The target is a kinase from Actinomycetes.

Target sequence: MLVQICGLPGAGKSTLSAAIAGLTPSLTLRVDAIEGAMWKYGIPSEQSGIAAYSIMHAIAVPNLRRGQTVIADAVSGVAAARAGWVSTADAAGVPLRVIEVVCADADEHRRRVEQRANDLPGFTLPTWDEVQRTADEYEPRTDERLVIDSTRALGETVRQALDYLQLRAR

Starting minibinder sequence: NVDMKDVQDFLDQGVRAFAEYKKDNPKPTKRKVSKFSQAFYKKHLGTAKALGVTLFDLYLLFLANA

A model of the two together, with the target as the first chain:
């Protein structure tokens, strides 16, 4: 299956995706890792954002066709970008599952953004102001999805995600 | 069997429509580009599907021309 994990920067997408991947066989594709790799060699963010989503779709399709679960970790903030994941799932002939991660405590969200350690070579972490601009551009979702509040305990949110995905921990 | 000239003609039509849109919408945001892409795709749904052009393909095309 294709799993889209979406939400604002610093909301907890990568924490949840890593926890799921640690408990189930899956391929994690993280847009920030792909952009960081491009930024190291001077590709500007206007180009790297477009390229990163295209690369994720291109890698996802053949792996999904081999029966591999793919977790796509990206903001996916606008409807046309979200439609790309639908097209990828359709092209691979697999179901799409959507998990939206929110941090319901604005002060905690700000602390996470400002205090987050950078685990991605070449990637520049966004400032709180940049996250707020992304939030202004983030279209509210109305589609069927699981909404996870990352202020809840990680063990609870991982169980909720695995139940929604119909996956069993190893 | 899709003719690549027909694909290119369709994409060129999209770029021209987007250029007209930009006259009243200079430096459109990602959200505005997404809305334009959805409207264009919906208006031309039959042609887009026949040519294998997705909403996401149009979004990337218009974003590169923003």
């Amino acid at each position: 299956m294709l799993v889209q994990i979406c939400g604002l920067p610093g909301a907890g997408k990568s924490t949840l995706s890593a926890a799921i991947a640690g408990l189930t066989p899956s391929l994690t594709l993280r847009v920030d890792a792909i952009e960081g790799a491009m930024w190291k060699y001077g590709i500007p963010s206007e180009q790297s954002g477009i390229a990163a989503y295209s690369i994720m779709h291109a890698i996802a399709v053949p792996n999904l066709r081999r029966g591999q679960t793919v977790i796509a970790d990206a903001v996916s903030g606008v409807a046309a970008a979200r439609a790309g994941w639908v097209s990828t799932a359709d092209a691979a002939g697999v179901p799409l599952r959507v998990i939206e991660v929110v941090c319901a405590d604005a002060d905690e969200h700000r602390r996470r953004v400002e205090q987050r350690a950078n685990d991605l070579p070449g990637f520049t972490l966004p400032t709180w102001d940049e996250v707020q601009r992304t939030a202004d551009e983030y279209e509210p979702r109305t589609d069927e999805r699981l909404v996870i509040d990352s202020t809840r305990a990680l063990g609870e949110t991982v169980r909720q995600a695995l139940d929604y995905l119909q996956l069993r921990a190893r | 069997n899709v003719d690549m000239k027909d694909v290119q003609d369709f994409l060129d039509q999209g770029v021209r429509a987007f250029a007209e849109y930009k006259k009243d919408n200079p430096k459109p945001t990602k959200r505005k580009v997404s809305k334009f892409s959805q409207a264009f795709y919906k208006k031309h749904l039959g042609t887009a599907k026949a040519l294998g052009v997705t909403l996401f393909d149009l979004y990337l095309l218009f974003l590169a021309n923003a």

All structures and outcomes here are computed predictions, not measurements, and real binding may differ.

The first variant pairs two binder mutations, R31G and L63Y, and predicted binding goes down. The binder's Arg31 hydrogen-bonds with the target's Asp136 and Glu137 and rests against Glu137 and Glu139, whereas glycine only grazes the surface. Tyr63 meets the target's Ile50, as leucine does. Losing the arginine side chain is a plausible cause, though the mutations are not tested separately. The starting design remains the parent sequence.

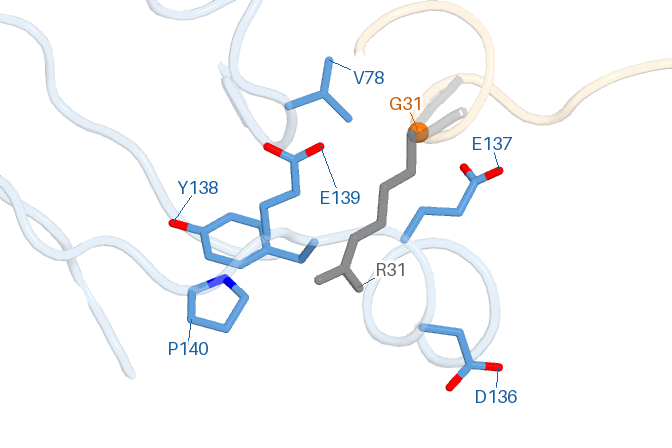
R31G near target Val78, Asp136, Glu137 and Glu139, with the old side chain in gray, the new one in orange and target residues in blue. In every panel, a dashed line is a polar contact in that particular model; a bond that most other predictions lack is treated as absent in the text.

With T54A introduced, modelled affinity holds about steady. Threonine and alanine at this binder loop position both just brush the target's Ser87, so there seems little to gain or lose. Thr54 stays.

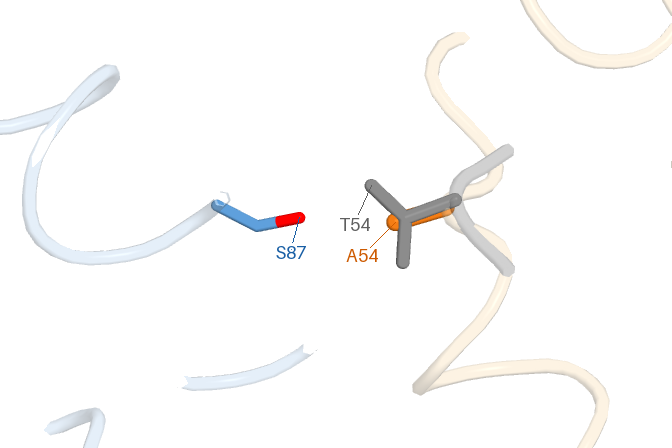
T54A beside target Ser87.

By the model's reckoning, the variant with L55P and Y59F is a far weaker binder than the parent sequence. In the binder's third helix, Leu55 lies against the target's Ala80 and Ala83, while Tyr59 covers Val78, Ala80 and Ala81. The variant cannot be placed reliably on the target, so its contacts are unknown. Proline may distort the helix, but this pair alone cannot assign blame. Neither mutation is kept.

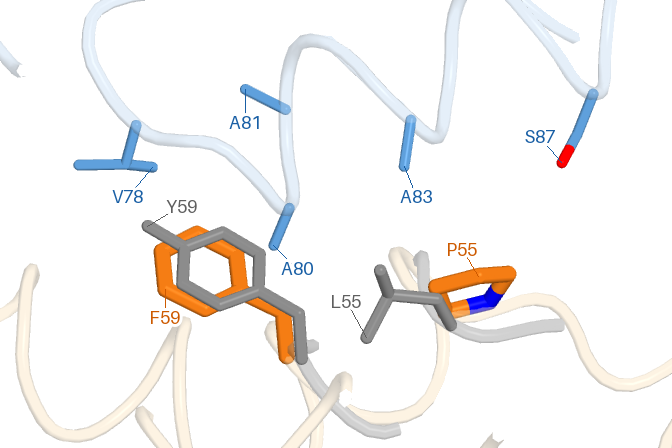
L55P and Y59F with target Val78, Ala80, Ala81 and Ala83.

Carrying R31L, the binder is expected to attach more firmly. Leucine at this second-helix position gives up arginine's hydrogen bonds, stays against the target's Glu137 and Glu139, and adds contact with its Val78. Covering that hydrophobic valine appears to be worth more than polar bonds for which water can compete. R31L joins the parent sequence.

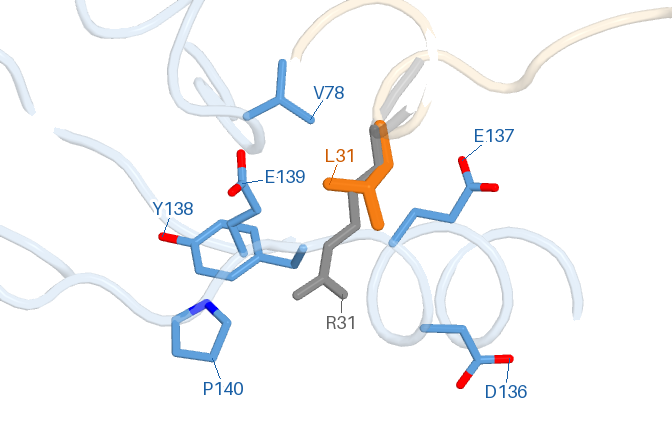
R31L with target Val78, Asp136, Glu137 and Glu139.

The L31F variant's affinity is estimated to be lower than that of the parent sequence. Phenylalanine still meets the target's Glu137 and Glu139 but loses Val78, and a new salt bridge from the binder's Lys35 to Glu139 does not make up the difference. Shape seems to matter here as well as hydrophobicity, and Leu31 stays.

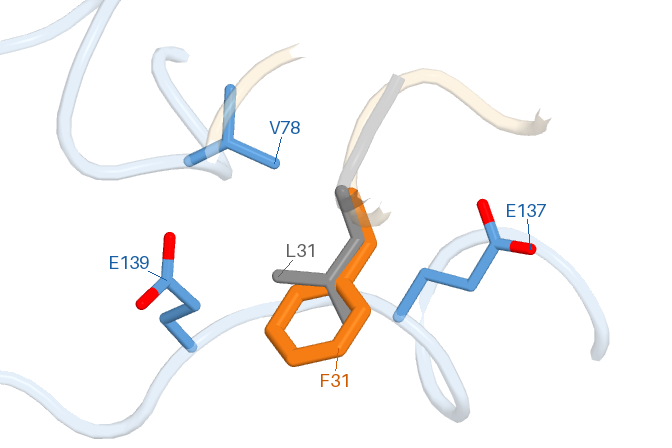
L31F with target Val78, Glu137 and Glu139.

S34M is predicted to be highly detrimental to binding. Ser34, in the binder's second helix, sits against the target's Val78 and hydrogen-bonds to the backbone of its Ala80. With methionine, no dependable binding arrangement emerges. The longer side chain lacks the hydroxyl and probably does not fit the space, so serine is retained.

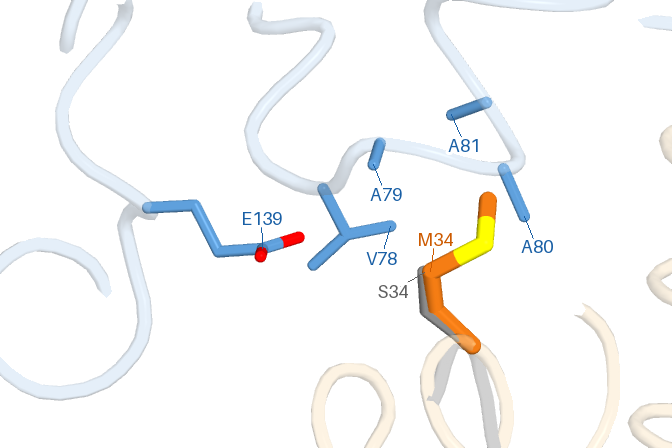
S34M, laid onto the parent's pose, with target Val78, Ala79, Ala80 and Ala81.

For L31N together with L63G, predicted binding drops sharply. The binder's Asn31 hydrogen-bonds with the target's Glu137 but lets go of Val78 and Glu139, while Gly63 hardly reaches the target's Ile50. Elsewhere, binder Phe56 gains contact with target Ser54, and binder Tyr59 with Ile50. Both mutations remove hydrophobic surface, and glycine can loosen a helix, so either could be responsible. Both are dropped.

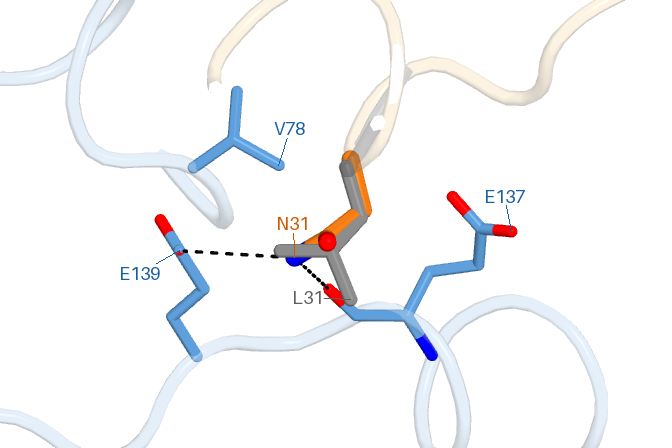
L31N with target Val78, Glu137 and Glu139.

With K49R in place, computed affinity is essentially unchanged. Neither lysine nor arginine at this second-helix position makes lasting contact with the target, and the charge is the same. The binder keeps Lys49.

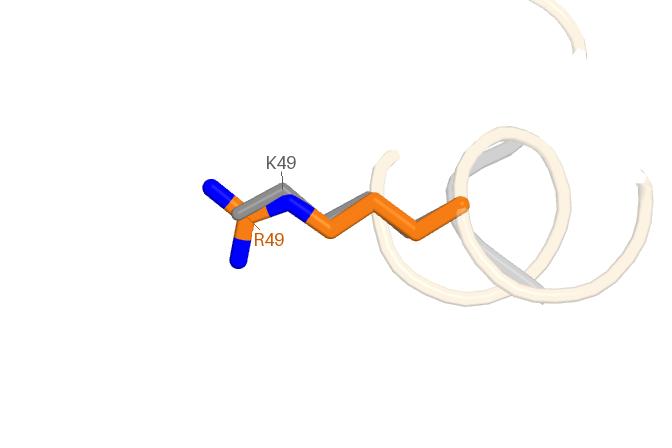
K49R, with no target residue close enough to draw.

The model rates the T47E variant about as good a binder as the parent sequence. This second-helix site does not engage the target before or after, so the added negative charge has no evident partner there. The mutation is left out.

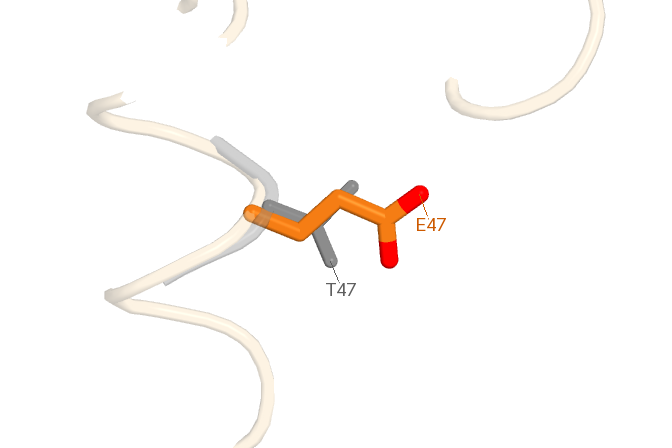
T47E, with no target residue in view.

Carrying A50R, the binder is expected to attach with much the same firmness. Even arginine's long reach finds no stable target contact from this spot on the second helix, where alanine has none either. The binder's Ala50 remains.

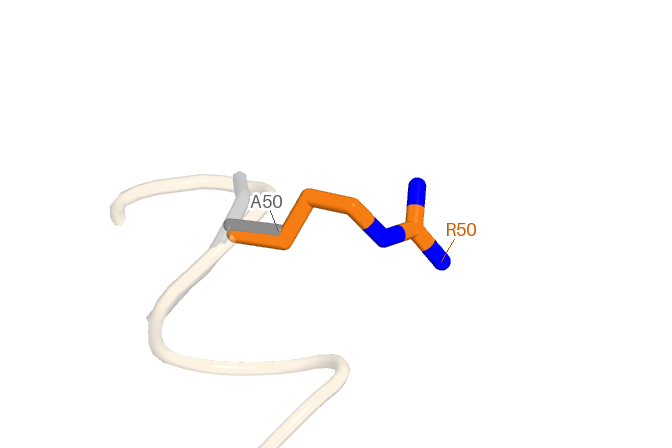
A50R, with no target residue near enough to show.

The A17E variant's estimated affinity is close to that of the parent sequence. The site lies in the binder's first helix, and neither side chain settles against the target. The parent sequence is unchanged.

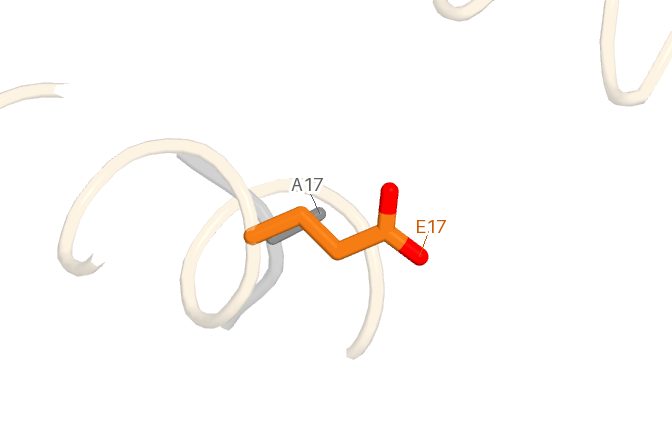
A17E, with no target residue within drawing range.

Applied together, Y59F and A64L are predicted to benefit binding. In the binder's third helix, Phe59 keeps tyrosine's contacts with the target's Val78, Ala80 and Ala81 and adds Ile50. Binder Phe56 also gains the target's Ile50 and Ser54. At binder position 64, alanine skims Ile50, while leucine makes no consistent contact.

Shedding a hydroxyl plausibly suits this nonpolar patch, though neither mutation can be credited alone. The result also casts suspicion on proline in the earlier pairing of L55P with Y59F. Both Y59F and A64L enter the parent sequence.

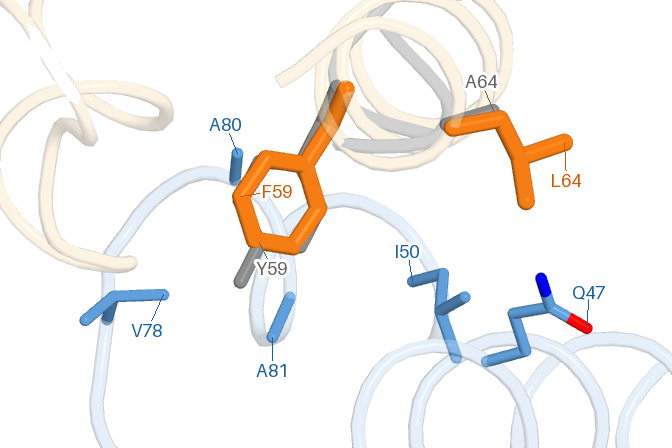
Y59F and A64L with target Gln47, Ile50, Val78, Ala80 and Ala81.

Combining K35Y with F56L sends predicted binding steeply downward. The binder's Phe56 nestles among the target's Ile50, Tyr53, Ser54, His57, Ala81 and Gly84, whereas Lys35 only glances off the target's Glu139. The variant has no trustworthy placement to inspect. Losing the well-seated ring is the likelier cause, but the new tyrosine may contribute. Both mutations are discarded.

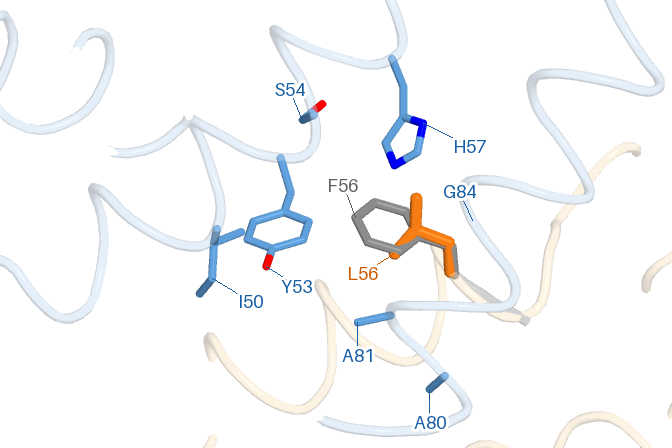
F56L with target Ile50, Tyr53, Ser54, His57, Ala81 and Gly84.

With L31R restoring the original residue, modelled affinity falls. The binder's Arg31 makes a salt bridge to the target's Glu139 and a backbone hydrogen bond to Glu137, yet loses leucine's contact with Val78. This supports the inference that covering the valine matters more than matching the nearby charges. Leu31 is kept.

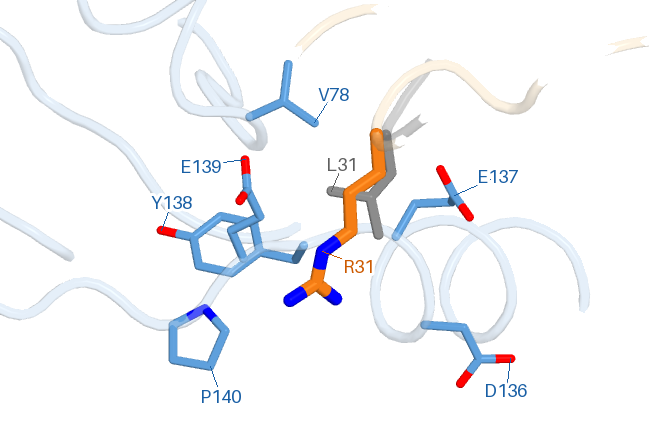
L31R with target Val78, Asp136, Glu137 and Glu139.

By the model's estimate, the L60E variant is a stronger binder than the parent sequence. Glutamate at this third-helix position preserves leucine's contact with the target's Ile50 and adds a hydrogen bond to its Ser54, which the binder's Phe56 no longer rests against. Glutamate seems to suit this mixed surface, offering a carbon stem to the isoleucine and a carboxylate to the serine. L60E is carried forward.

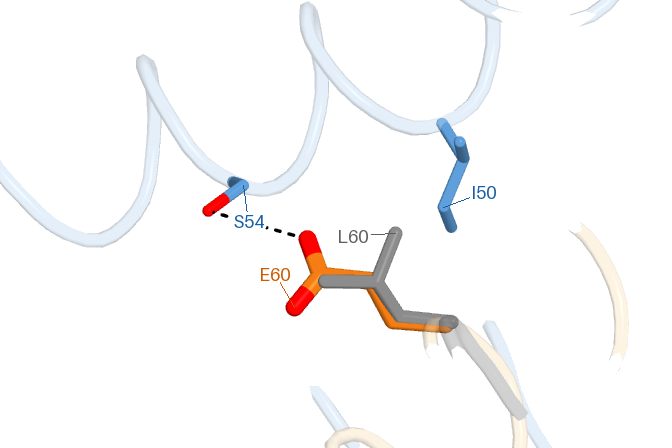
L60E with target Ile50 and Ser54.

Carrying E60M, the binder is expected to hold on less firmly. Methionine still touches the target's Ile50, but the hydrogen bond to Ser54 disappears, and the binder's Phe56 and Phe59 both lose Ile50. As with leucine, nonpolar contact alone appears less useful here than contact plus a polar bond. Glu60 stays.

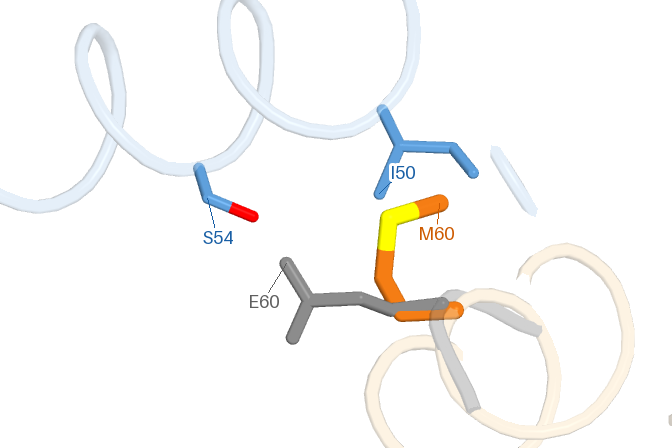
E60M with target Ile50 and Ser54.

The affinity of the variant with F56L and L63T is estimated to be far lower than that of the parent sequence. The binder's Leu56 keeps only the target's Gly84, losing Ile50, Tyr53, His57 and Ala81, while Thr63 still meets Ile50. Binder Phe59 also loses target Ala81, and Glu60 loses its bond to target Ser54. Both variants containing F56L fare badly, which points to the missing ring, although that mutation is never tested alone. Neither change is adopted.

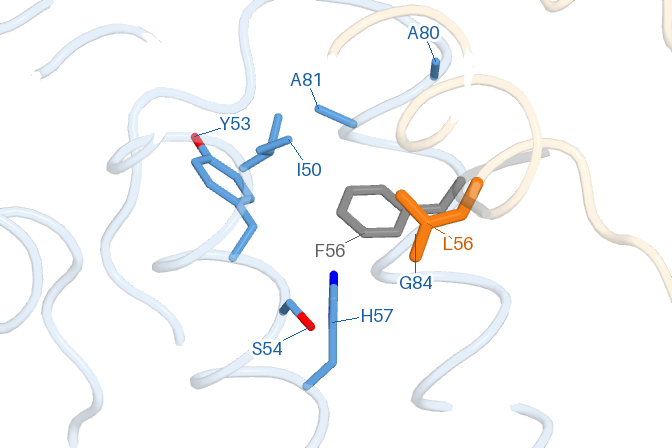
F56L with target Ile50, Tyr53, His57, Ala81 and Gly84.

The best design overall carries R31L, Y59F, L60E and A64L. It is predicted to bind far better than the starting design, and its interface is modelled with confidence.

Final sequence: NVDMKDVQDFLDQGVRAFAEYKKDNPKPTKLKVSKFSQAFYKKHLGTAKALGVTLFDLFELFLLNA

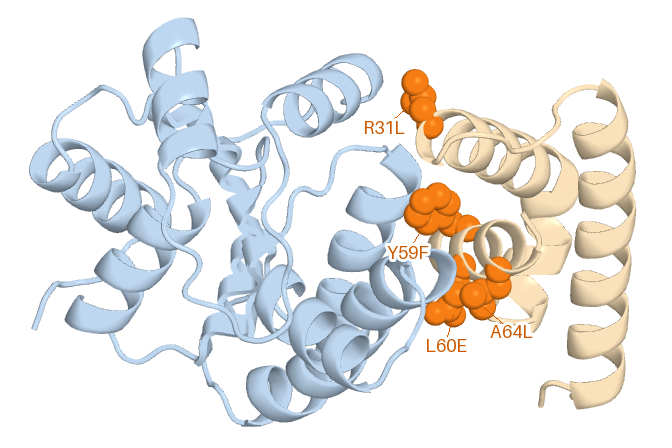
The final complex, with the target in pale blue, the binder in pale orange and side chains that differ from the start as orange spheres.

Against this target, the predictions favor a largely hydrophobic face on the binder's third helix. They prefer an aromatic ring at position 56, against the target's Tyr53 and His57, and the best design has Phe59 spanning the target's Ile50, Val78, Ala80 and Ala81. Binder Leu55 covers target Ala80 and Ala83, and in the final complex Leu63 and Leu64 both lie against target Ile50. Position 60 does best with glutamate, which can touch Ile50 while hydrogen-bonding to the target's Ser54.

On the binder's second helix, the predictions favor leucine at 31 to reach the target's Val78, and a small serine at 34 to bond with the target's Ala80 backbone. The binder's loop residue Thr29, never varied, adds a hydrogen bond to target Glu137. The predictions argue against giving up Val78 for polar contacts, adding bulk at 34 or using a purely nonpolar residue at 60. Less directly, they also warn against proline at 55 and removing the ring at 56. The mutations tried at binder positions 17, 47, 49, 50 and 54, on or beyond the fringe of the interface, make little predicted difference.